Target, the sulfur acceptor protein CsdE from Gammaproteobacteria: MTELNRNAIQAQLKACTSKEATFKELVSLSKQLERLTDAEKIEENKVKGCESAVWLIERQENGVCSFKADSDAKLMRGVLMVILSLANGHSKAELQATDLAAELNEFNLSSYLTSSRTNGILGILQQIQT

Starting binder, a nanobody (VHH) of 123 residues: QLQLQESGPGLVKPSETLSLTCTVSGGSISSDFYSWGWIRQPPGKGLEWIGHIYATGITEYNPSLENRVTISVDTSKNQFSLKLSSVTAADTAVYYCARDSEETDDYLAVAVRGQGTLVTVSS

Predicted complex (target, then binder):
Amino acid sequence: MTELNRNAIQAQLKACTSKEATFKELVSLSKQLERLTDAEKIEENKVKGCESAVWLIERQENGVCSFKADSDAKLMRGVLMVILSLANGHSKAELQATDLAAELNEFNLSSYLTSSRTNGILGILQQIQT
Amino acid sequence: QLQLQESGPGLVKPSETLSLTCTVSGGSISSDFYSWGWIRQPPGKGLEWIGHIYATGITEYNPSLENRVTISVDTSKNQFSLKLSSVTAADTAVYYCARDSEETDDYLAVAVRGQGTLVTVSS
Repeated sequence: MTELNRNAIQAQLKACTSKEATFKELVSLSKQLERLTDAEKIEENKVKGCESAVWLIERQENGVCSFKADSDAKLMRGVLMVILSLANGHSKAELQATDLAAELNEFNLSSYLTSSRTNGILGILQQIQT
Repeated sequence: QLQLQESGPGLVKPSETLSLTCTVSGGSISSDFYSWGWIRQPPGKGLEWIGHIYATGITEYNPSLENRVTISVDTSKNQFSLKLSSVTAADTAVYYCARDSEETDDYLAVAVRGQGTLVTVSS
């Protein structure tokens, strides 16, 4: 099970000074994402409103959320690593009290993402808080 | 329904530049997280990956071809293109444009592919 480190991911992305550097870092992150099995990639787990296929699974242990996610798009898998680093290890109440979109903006991704990509990402964040 | 259609000259002279365009319909290049690629199949041989491009303009190329290949994207026309310079008879092939499947590192595992266009390199 890959352990996510928000601070390391944020530092790596903040060090990027070009779209190419950001892309390479997202591809590197995508390779670290624990992939879902075919049994987990079912319609019930699929996030609605995303242009690419995105699956999201939530588990709770002692009131703490742990998410797994996957996508059929490499670049989206890199973004999912960032999102999971924000969400995992918190209670649902903490997630609901947090402006996850604002926290995601701290990862130096805004100049890279288009508005349509941002809308799909916001849908993922909303599902995490539901 | 996502559809891809190749267009361009079917005959190219040796040493010149092969130039093809792929027109995407039923979907948008600029709104996808996917890569858009070119593959080819020489007569009697297997498929060969040429390269791909993201809407951002970032490319990856087959190392054996990279010195001769340029792939570009025009999001306003929903098109991407291939230029292969300094062609020889060995570049005669059916050329396909594709949306890559990125489930694996196998660049030939495409999700959607065009019908293909034969390009012959001949005097």

The site on CsdE spans helices and loops. The helices supply nonpolar surface through Phe23, Leu75, Met76 and Tyr112, while the loops supply charge through Arg35, Lys41, Glu51 and Asp72. Numbering runs sequentially along each chain and follows no antibody scheme. Every structure and binding outcome here is computed, and none is measured.

Trial 1. Status of Phe33Met: predicted affinity falls below that of the starting design. The binder's Phe33, in CDR1, rests against target Leu75, Met76 and Arg117. With methionine, the model finds no reliable placement for the binder. A flexible chain may fill this spot less well than a flat ring, and Phe33 stays.

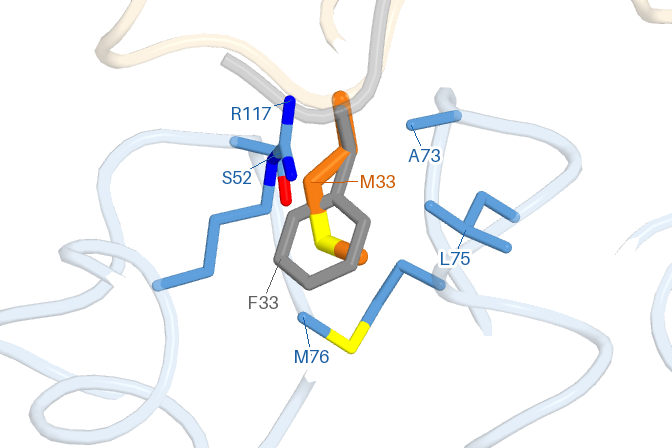
Phe33Met near target Leu75, Met76 and Arg117, with the old side chain gray, the new one orange and target residues blue. Throughout, dashed lines are the polar contacts of just the one model drawn; the text goes by what most predictions agree on, which may be fewer bonds.

Trial 2. Glu103Tyr on the binder: predicted binding is down. Glu103, in CDR3, forms salt bridges with target Arg35 and Lys41, though it also lies against the like-charged target Asp72. Tyrosine removes the charge, and the bound arrangement becomes uncertain. The attraction probably outweighs the repulsion, and Glu103 is kept.

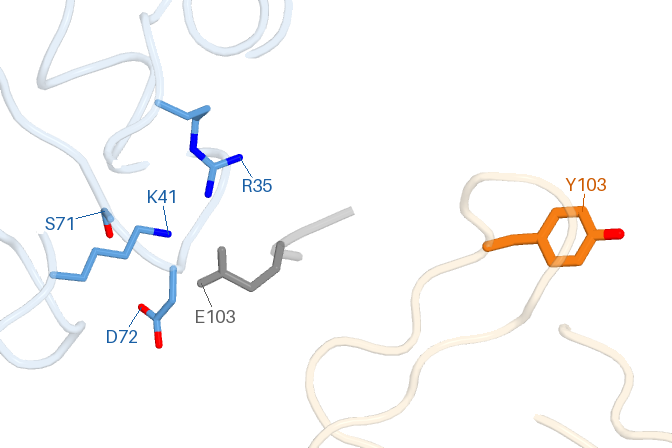
Glu103Tyr laid onto the earlier pose, with target Arg35, Lys41 and Asp72.

Trial 3. What Ile58Val produces is weaker predicted binding. The binder's Ile58, in CDR2, lies against target Lys19, Glu20 and Phe23. Valine is one carbon shorter and may not reach this surface as well, though the variant gives no dependable structure to check. The swap is dropped.

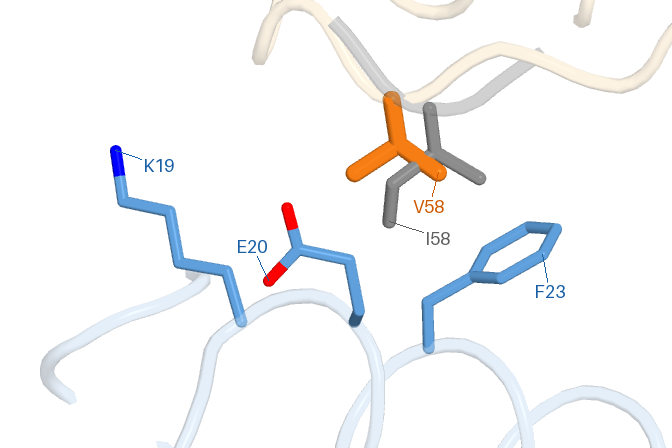
Ile58Val beside target Lys19, Glu20 and Phe23.

Trial 4. Summary for Glu102Ile: predicted binding is about level. The binder's Glu102, in CDR3, touches target Lys74, hydrogen bonds to its backbone, and has a backbone hydrogen bond with target Arg77. Isoleucine keeps only the packing against Lys74. Elsewhere, binder Glu103 loses its salt bridges and binder Thr56 leaves target Tyr112. The contacts do not explain why these losses cost so little. The starting design remains the best design so far.

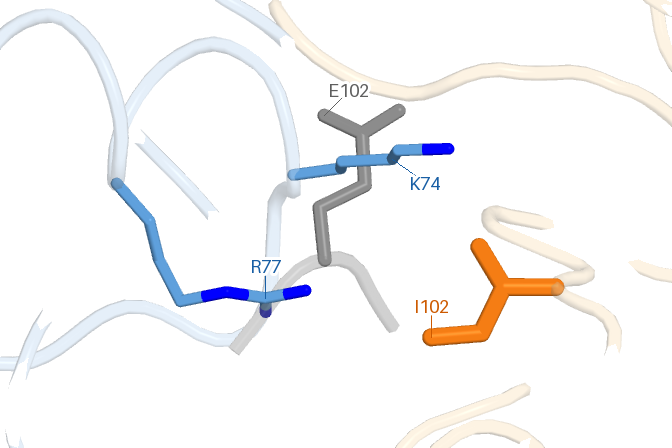
Glu102Ile with target Lys74 and Arg77, the old binder laid onto the new pose.

Trial 5. Phe33Ile, within the binder's CDR1, is predicted to disfavor binding. The ring that meets target Leu75, Met76 and Arg117 gives way to a smaller, branched group, and no trustworthy complex emerges. Taken with the methionine result, this suggests that hydrophobicity alone is not enough and that the ring's size or shape matters. Phe33 stays.

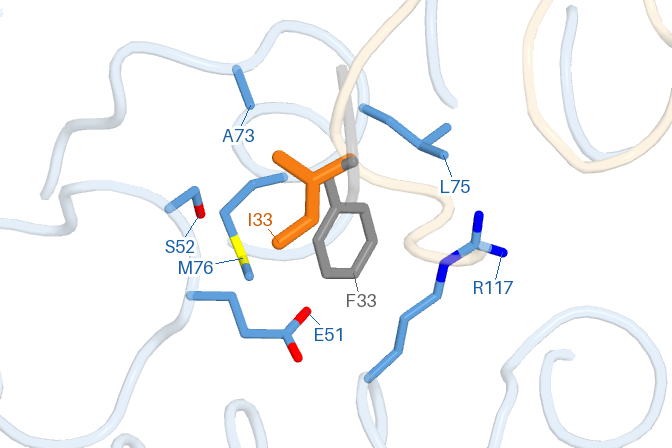
Phe33Ile laid onto the earlier pose, with target Leu75, Met76 and Arg117.

Trial 6. Status of Tyr34Phe: computed affinity is diminished. The binder's Tyr34, in CDR1, contacts target Ser52, Asp72 and Ala73 and hydrogen bonds to Asp72. Phenylalanine lacks only the hydroxyl, yet the binder can no longer be placed with confidence. That polar tip appears to suit these loops, and Tyr34 is retained.

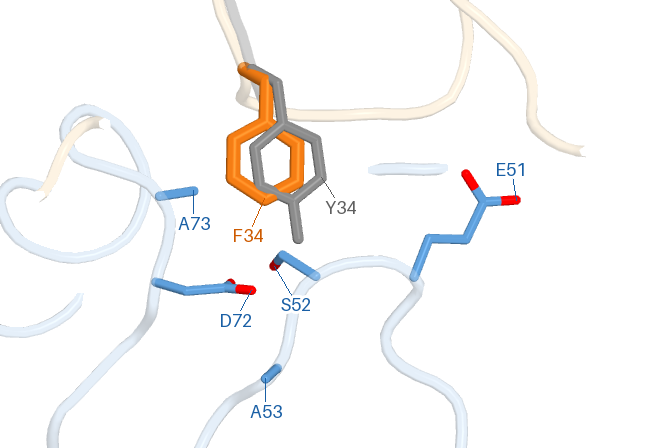
Tyr34Phe among target Ser52, Asp72 and Ala73.

Trial 7. Ser31Asn on the binder: predicted binding is up. Ser31, in CDR1, touches target Glu51 and hydrogen bonds to it. Asparagine keeps the contact without the hydrogen bond, and binder Glu103 loses its salt bridge to target Lys41. These changes do not account for the gain. Asn31 is carried forward in the best design so far.

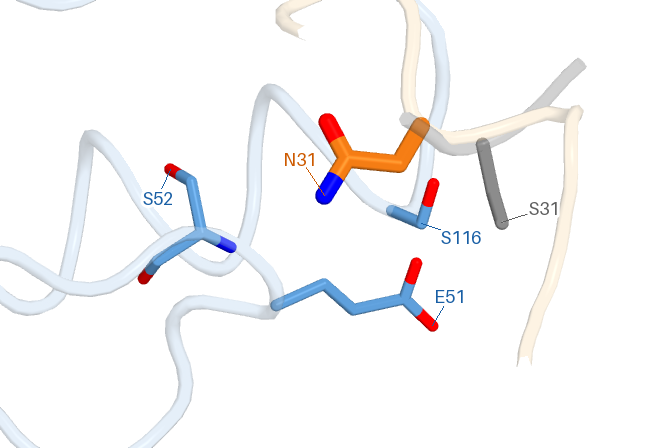
Ser31Asn near target Glu51, Ser52 and Ser116.

Trial 8. What Tyr34Phe produces, now alongside Asn31, is far weaker predicted binding. In this background, binder Tyr34 hydrogen bonds to the backbone of target Ala53 as well as to target Asp72. Removing the hydroxyl again leaves the complex poorly defined. The larger penalty may reflect the additional bond at stake, and the swap is discarded.

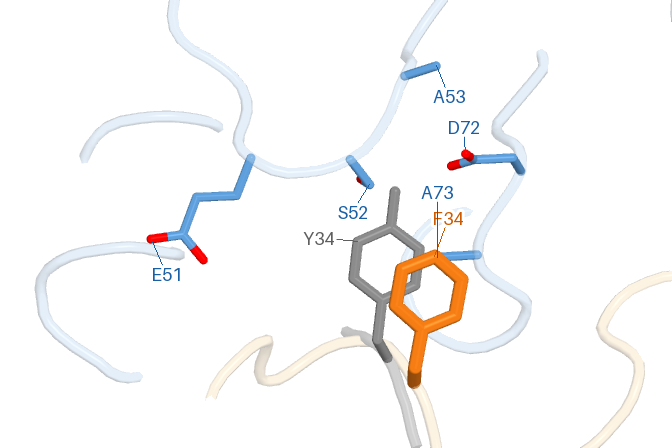
Tyr34Phe with target Ser52, Ala53, Asp72 and Ala73.

Trial 9. Summary for Ser28Arg: modelled binding moves in no clear direction. The binder's Ser28, in CDR1, only grazes target Glu51, whereas arginine forms a salt bridge with it. A charge pair at the edge of an interface may gain little over contact with water. The best design so far keeps Ser28.

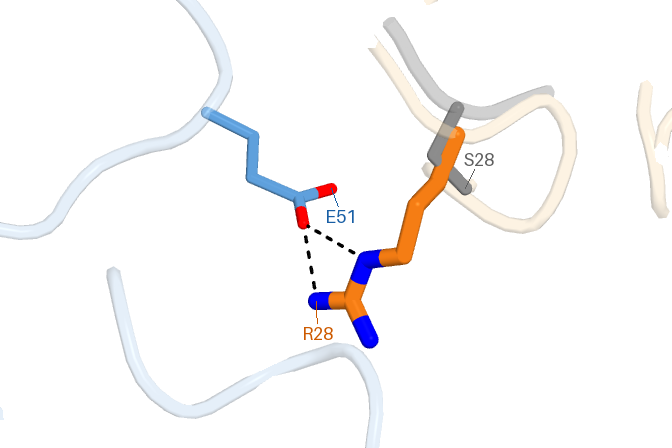
Ser28Arg beside target Glu51.

Trial 10. Asp32Leu, within the binder's CDR1, is predicted to favor binding strongly. In the best design so far, Asp32 lies against target Arg117 and forms a salt bridge with it. Leucine settles against target Tyr112 instead. Binder Phe33 also parts from Arg117, while binder Glu103 regains its salt bridge to target Lys41. Nonpolar contact with the tyrosine ring seems to be worth more than the old charge pair, perhaps because aspartate is costly to strip of water. Leu32 is carried forward with Asn31.

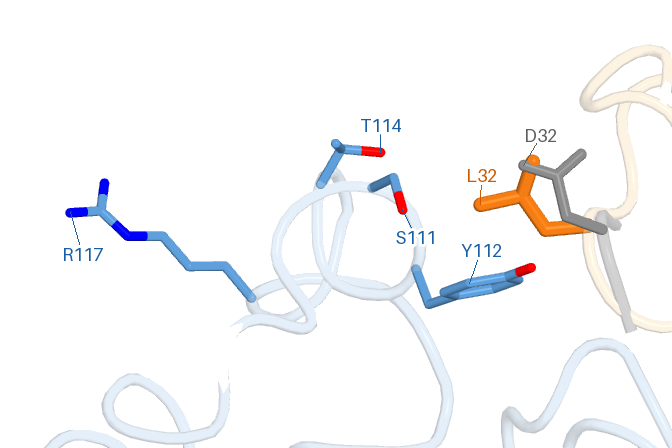
Asp32Leu near target Ser111, Tyr112, Thr114 and Arg117.

Trial 11. Status of Ser101Leu: predicted affinity is greatly diminished. Neither side chain makes a lasting target contact from this CDR3 position, but the neighbors are affected. Binder Glu102 loses its packing and hydrogen bond with target Lys74, and binder Glu103 loses its bridge to target Lys41. The bulkier leucine may reshape the loop. Ser101 stays.

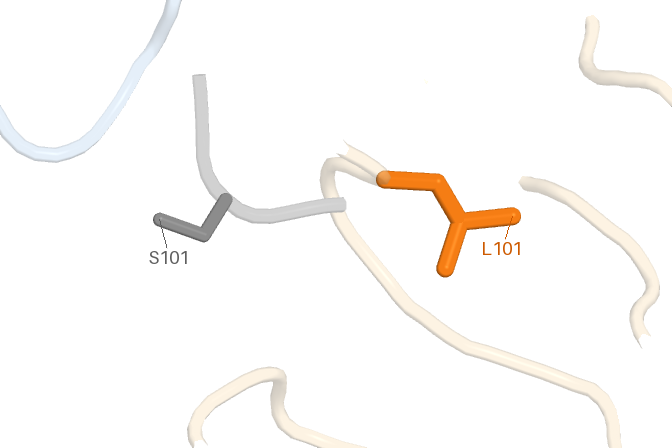
Ser101Leu, the old binder laid onto the new pose, with no target residue close enough to draw.

Trial 12. Leu32Val on the binder: computed binding is up against the best design so far. Both side chains meet target Tyr112, and binder Tyr34 gives up its hydrogen bond to the backbone of target Ala53. The compact valine may fit more comfortably, although the contacts offer no clear reason. Val32 is carried forward with Asn31.

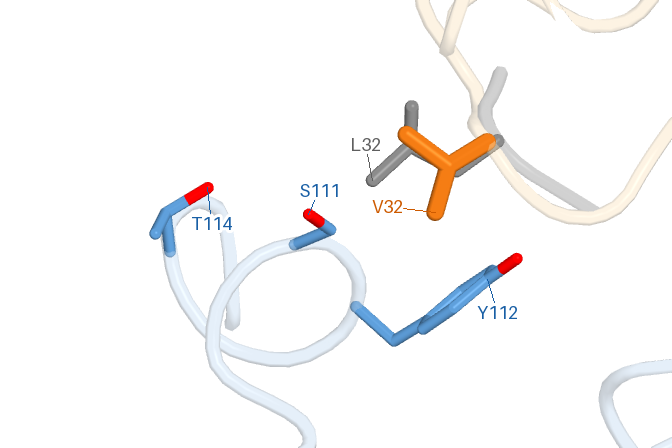
Leu32Val beside target Ser111, Tyr112 and Thr114.

Trial 13. What Thr56Val produces is weaker modelled binding. The swap trades a hydroxyl for a methyl group in the binder's CDR2. Either residue contacts target Tyr112 and makes a backbone hydrogen bond with target Lys19, so the contacts leave the decline unexplained. Thr56 is kept.

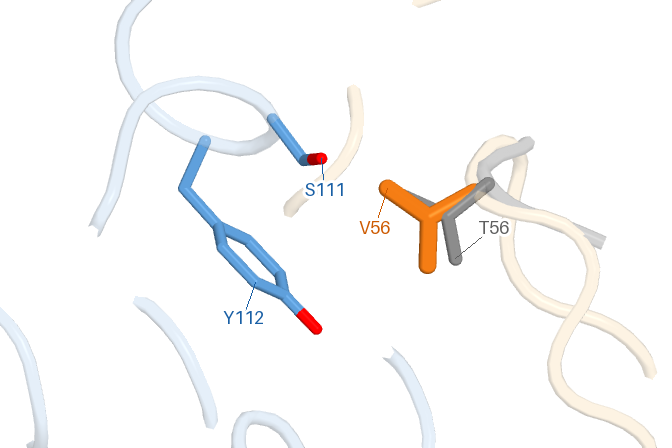
Thr56Val near target Ser111 and Tyr112.

Trial 14. Summary for Val32Thr: predicted binding heads downward. Threonine has nearly the shape of the binder's valine and still touches target Tyr112, but it brings a hydroxyl to that contact. Together with the aspartate and leucine results, this points to a preference for a nonpolar side chain. Val32 stays.

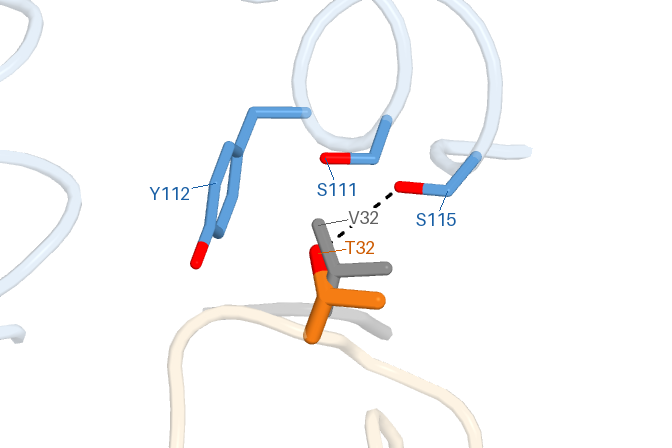
Val32Thr with target Ser111, Tyr112 and Ser115.

Trial 15. Glu103Leu, within the binder's CDR3, is expected to disfavor binding. Glutamate pairs with target Arg35 and Lys41 and touches target Asp72, while leucine finds no consistent partner. Binder Glu102 also loses its hold on target Lys74. As with tyrosine, an uncharged side chain seems poorly matched to this basic patch. The swap is dropped.

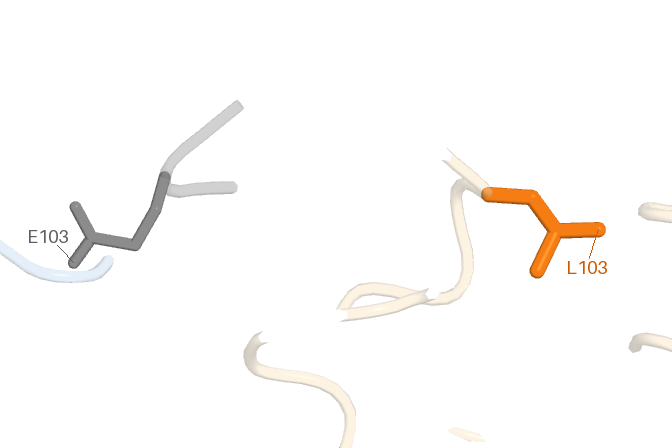
Glu103Leu, the old binder laid onto the new pose, with no target residue near enough to show.

The best design overall is Ser31Asn + Asp32Val, predicted to bind far better than the start and modelled with a confident interface. Its sequence: QLQLQESGPGLVKPSETLSLTCTVSGGSISNVFYSWGWIRQPPGKGLEWIGHIYATGITEYNPSLENRVTISVDTSKNQFSLKLSSVTAADTAVYYCARDSEETDDYLAVAVRGQGTLVTVSS

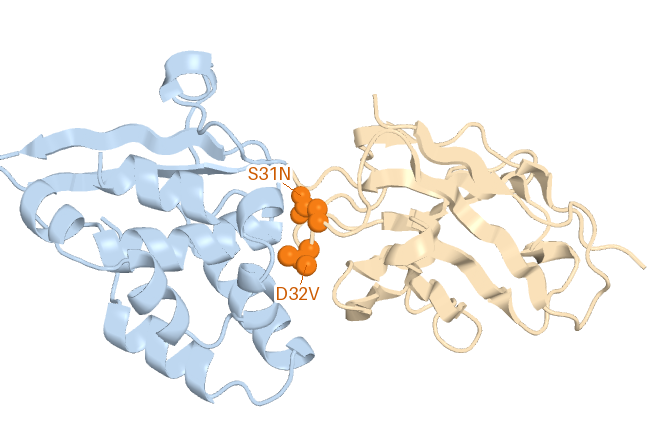
The whole final complex, with the target pale blue, the binder pale orange and the side chains of Ser31Asn + Asp32Val as orange spheres.

Against CsdE, the predictions favor a binder that lays nonpolar side chains on the helices. In CDR1, position 32 does best with a compact hydrophobic residue against target Tyr112: valine leads leucine and threonine, and aspartate trails far behind. Position 33 favors phenylalanine, which in the final model contacts target Leu75, Met76, Val79, Tyr112, Asn119 and Ile121. Position 34 favors tyrosine over phenylalanine, although its hydrogen bonds are absent from the final model, where it rests on target Ser52 and Ala73. Asparagine is preferred to serine at 31, for reasons that remain unclear.

In CDR2, binder Tyr54, Ile58 and Glu60 gather around target Phe23, and the predictions favor keeping isoleucine at 58 and threonine at 56. In CDR3, they favor glutamate at 103, facing target Arg35 and Lys41, and the small serine at 101, while 102 tolerates isoleucine.

The predictions argue against removing the binder's ring at 33, its hydroxyl at 34 or 56, or its charge at 103, and against shortening 58 or putting leucine at 101. Salt bridges need judging one at a time: adding one at binder position 28 changes little, and the swap that gives one up at position 32 brings the largest predicted gain.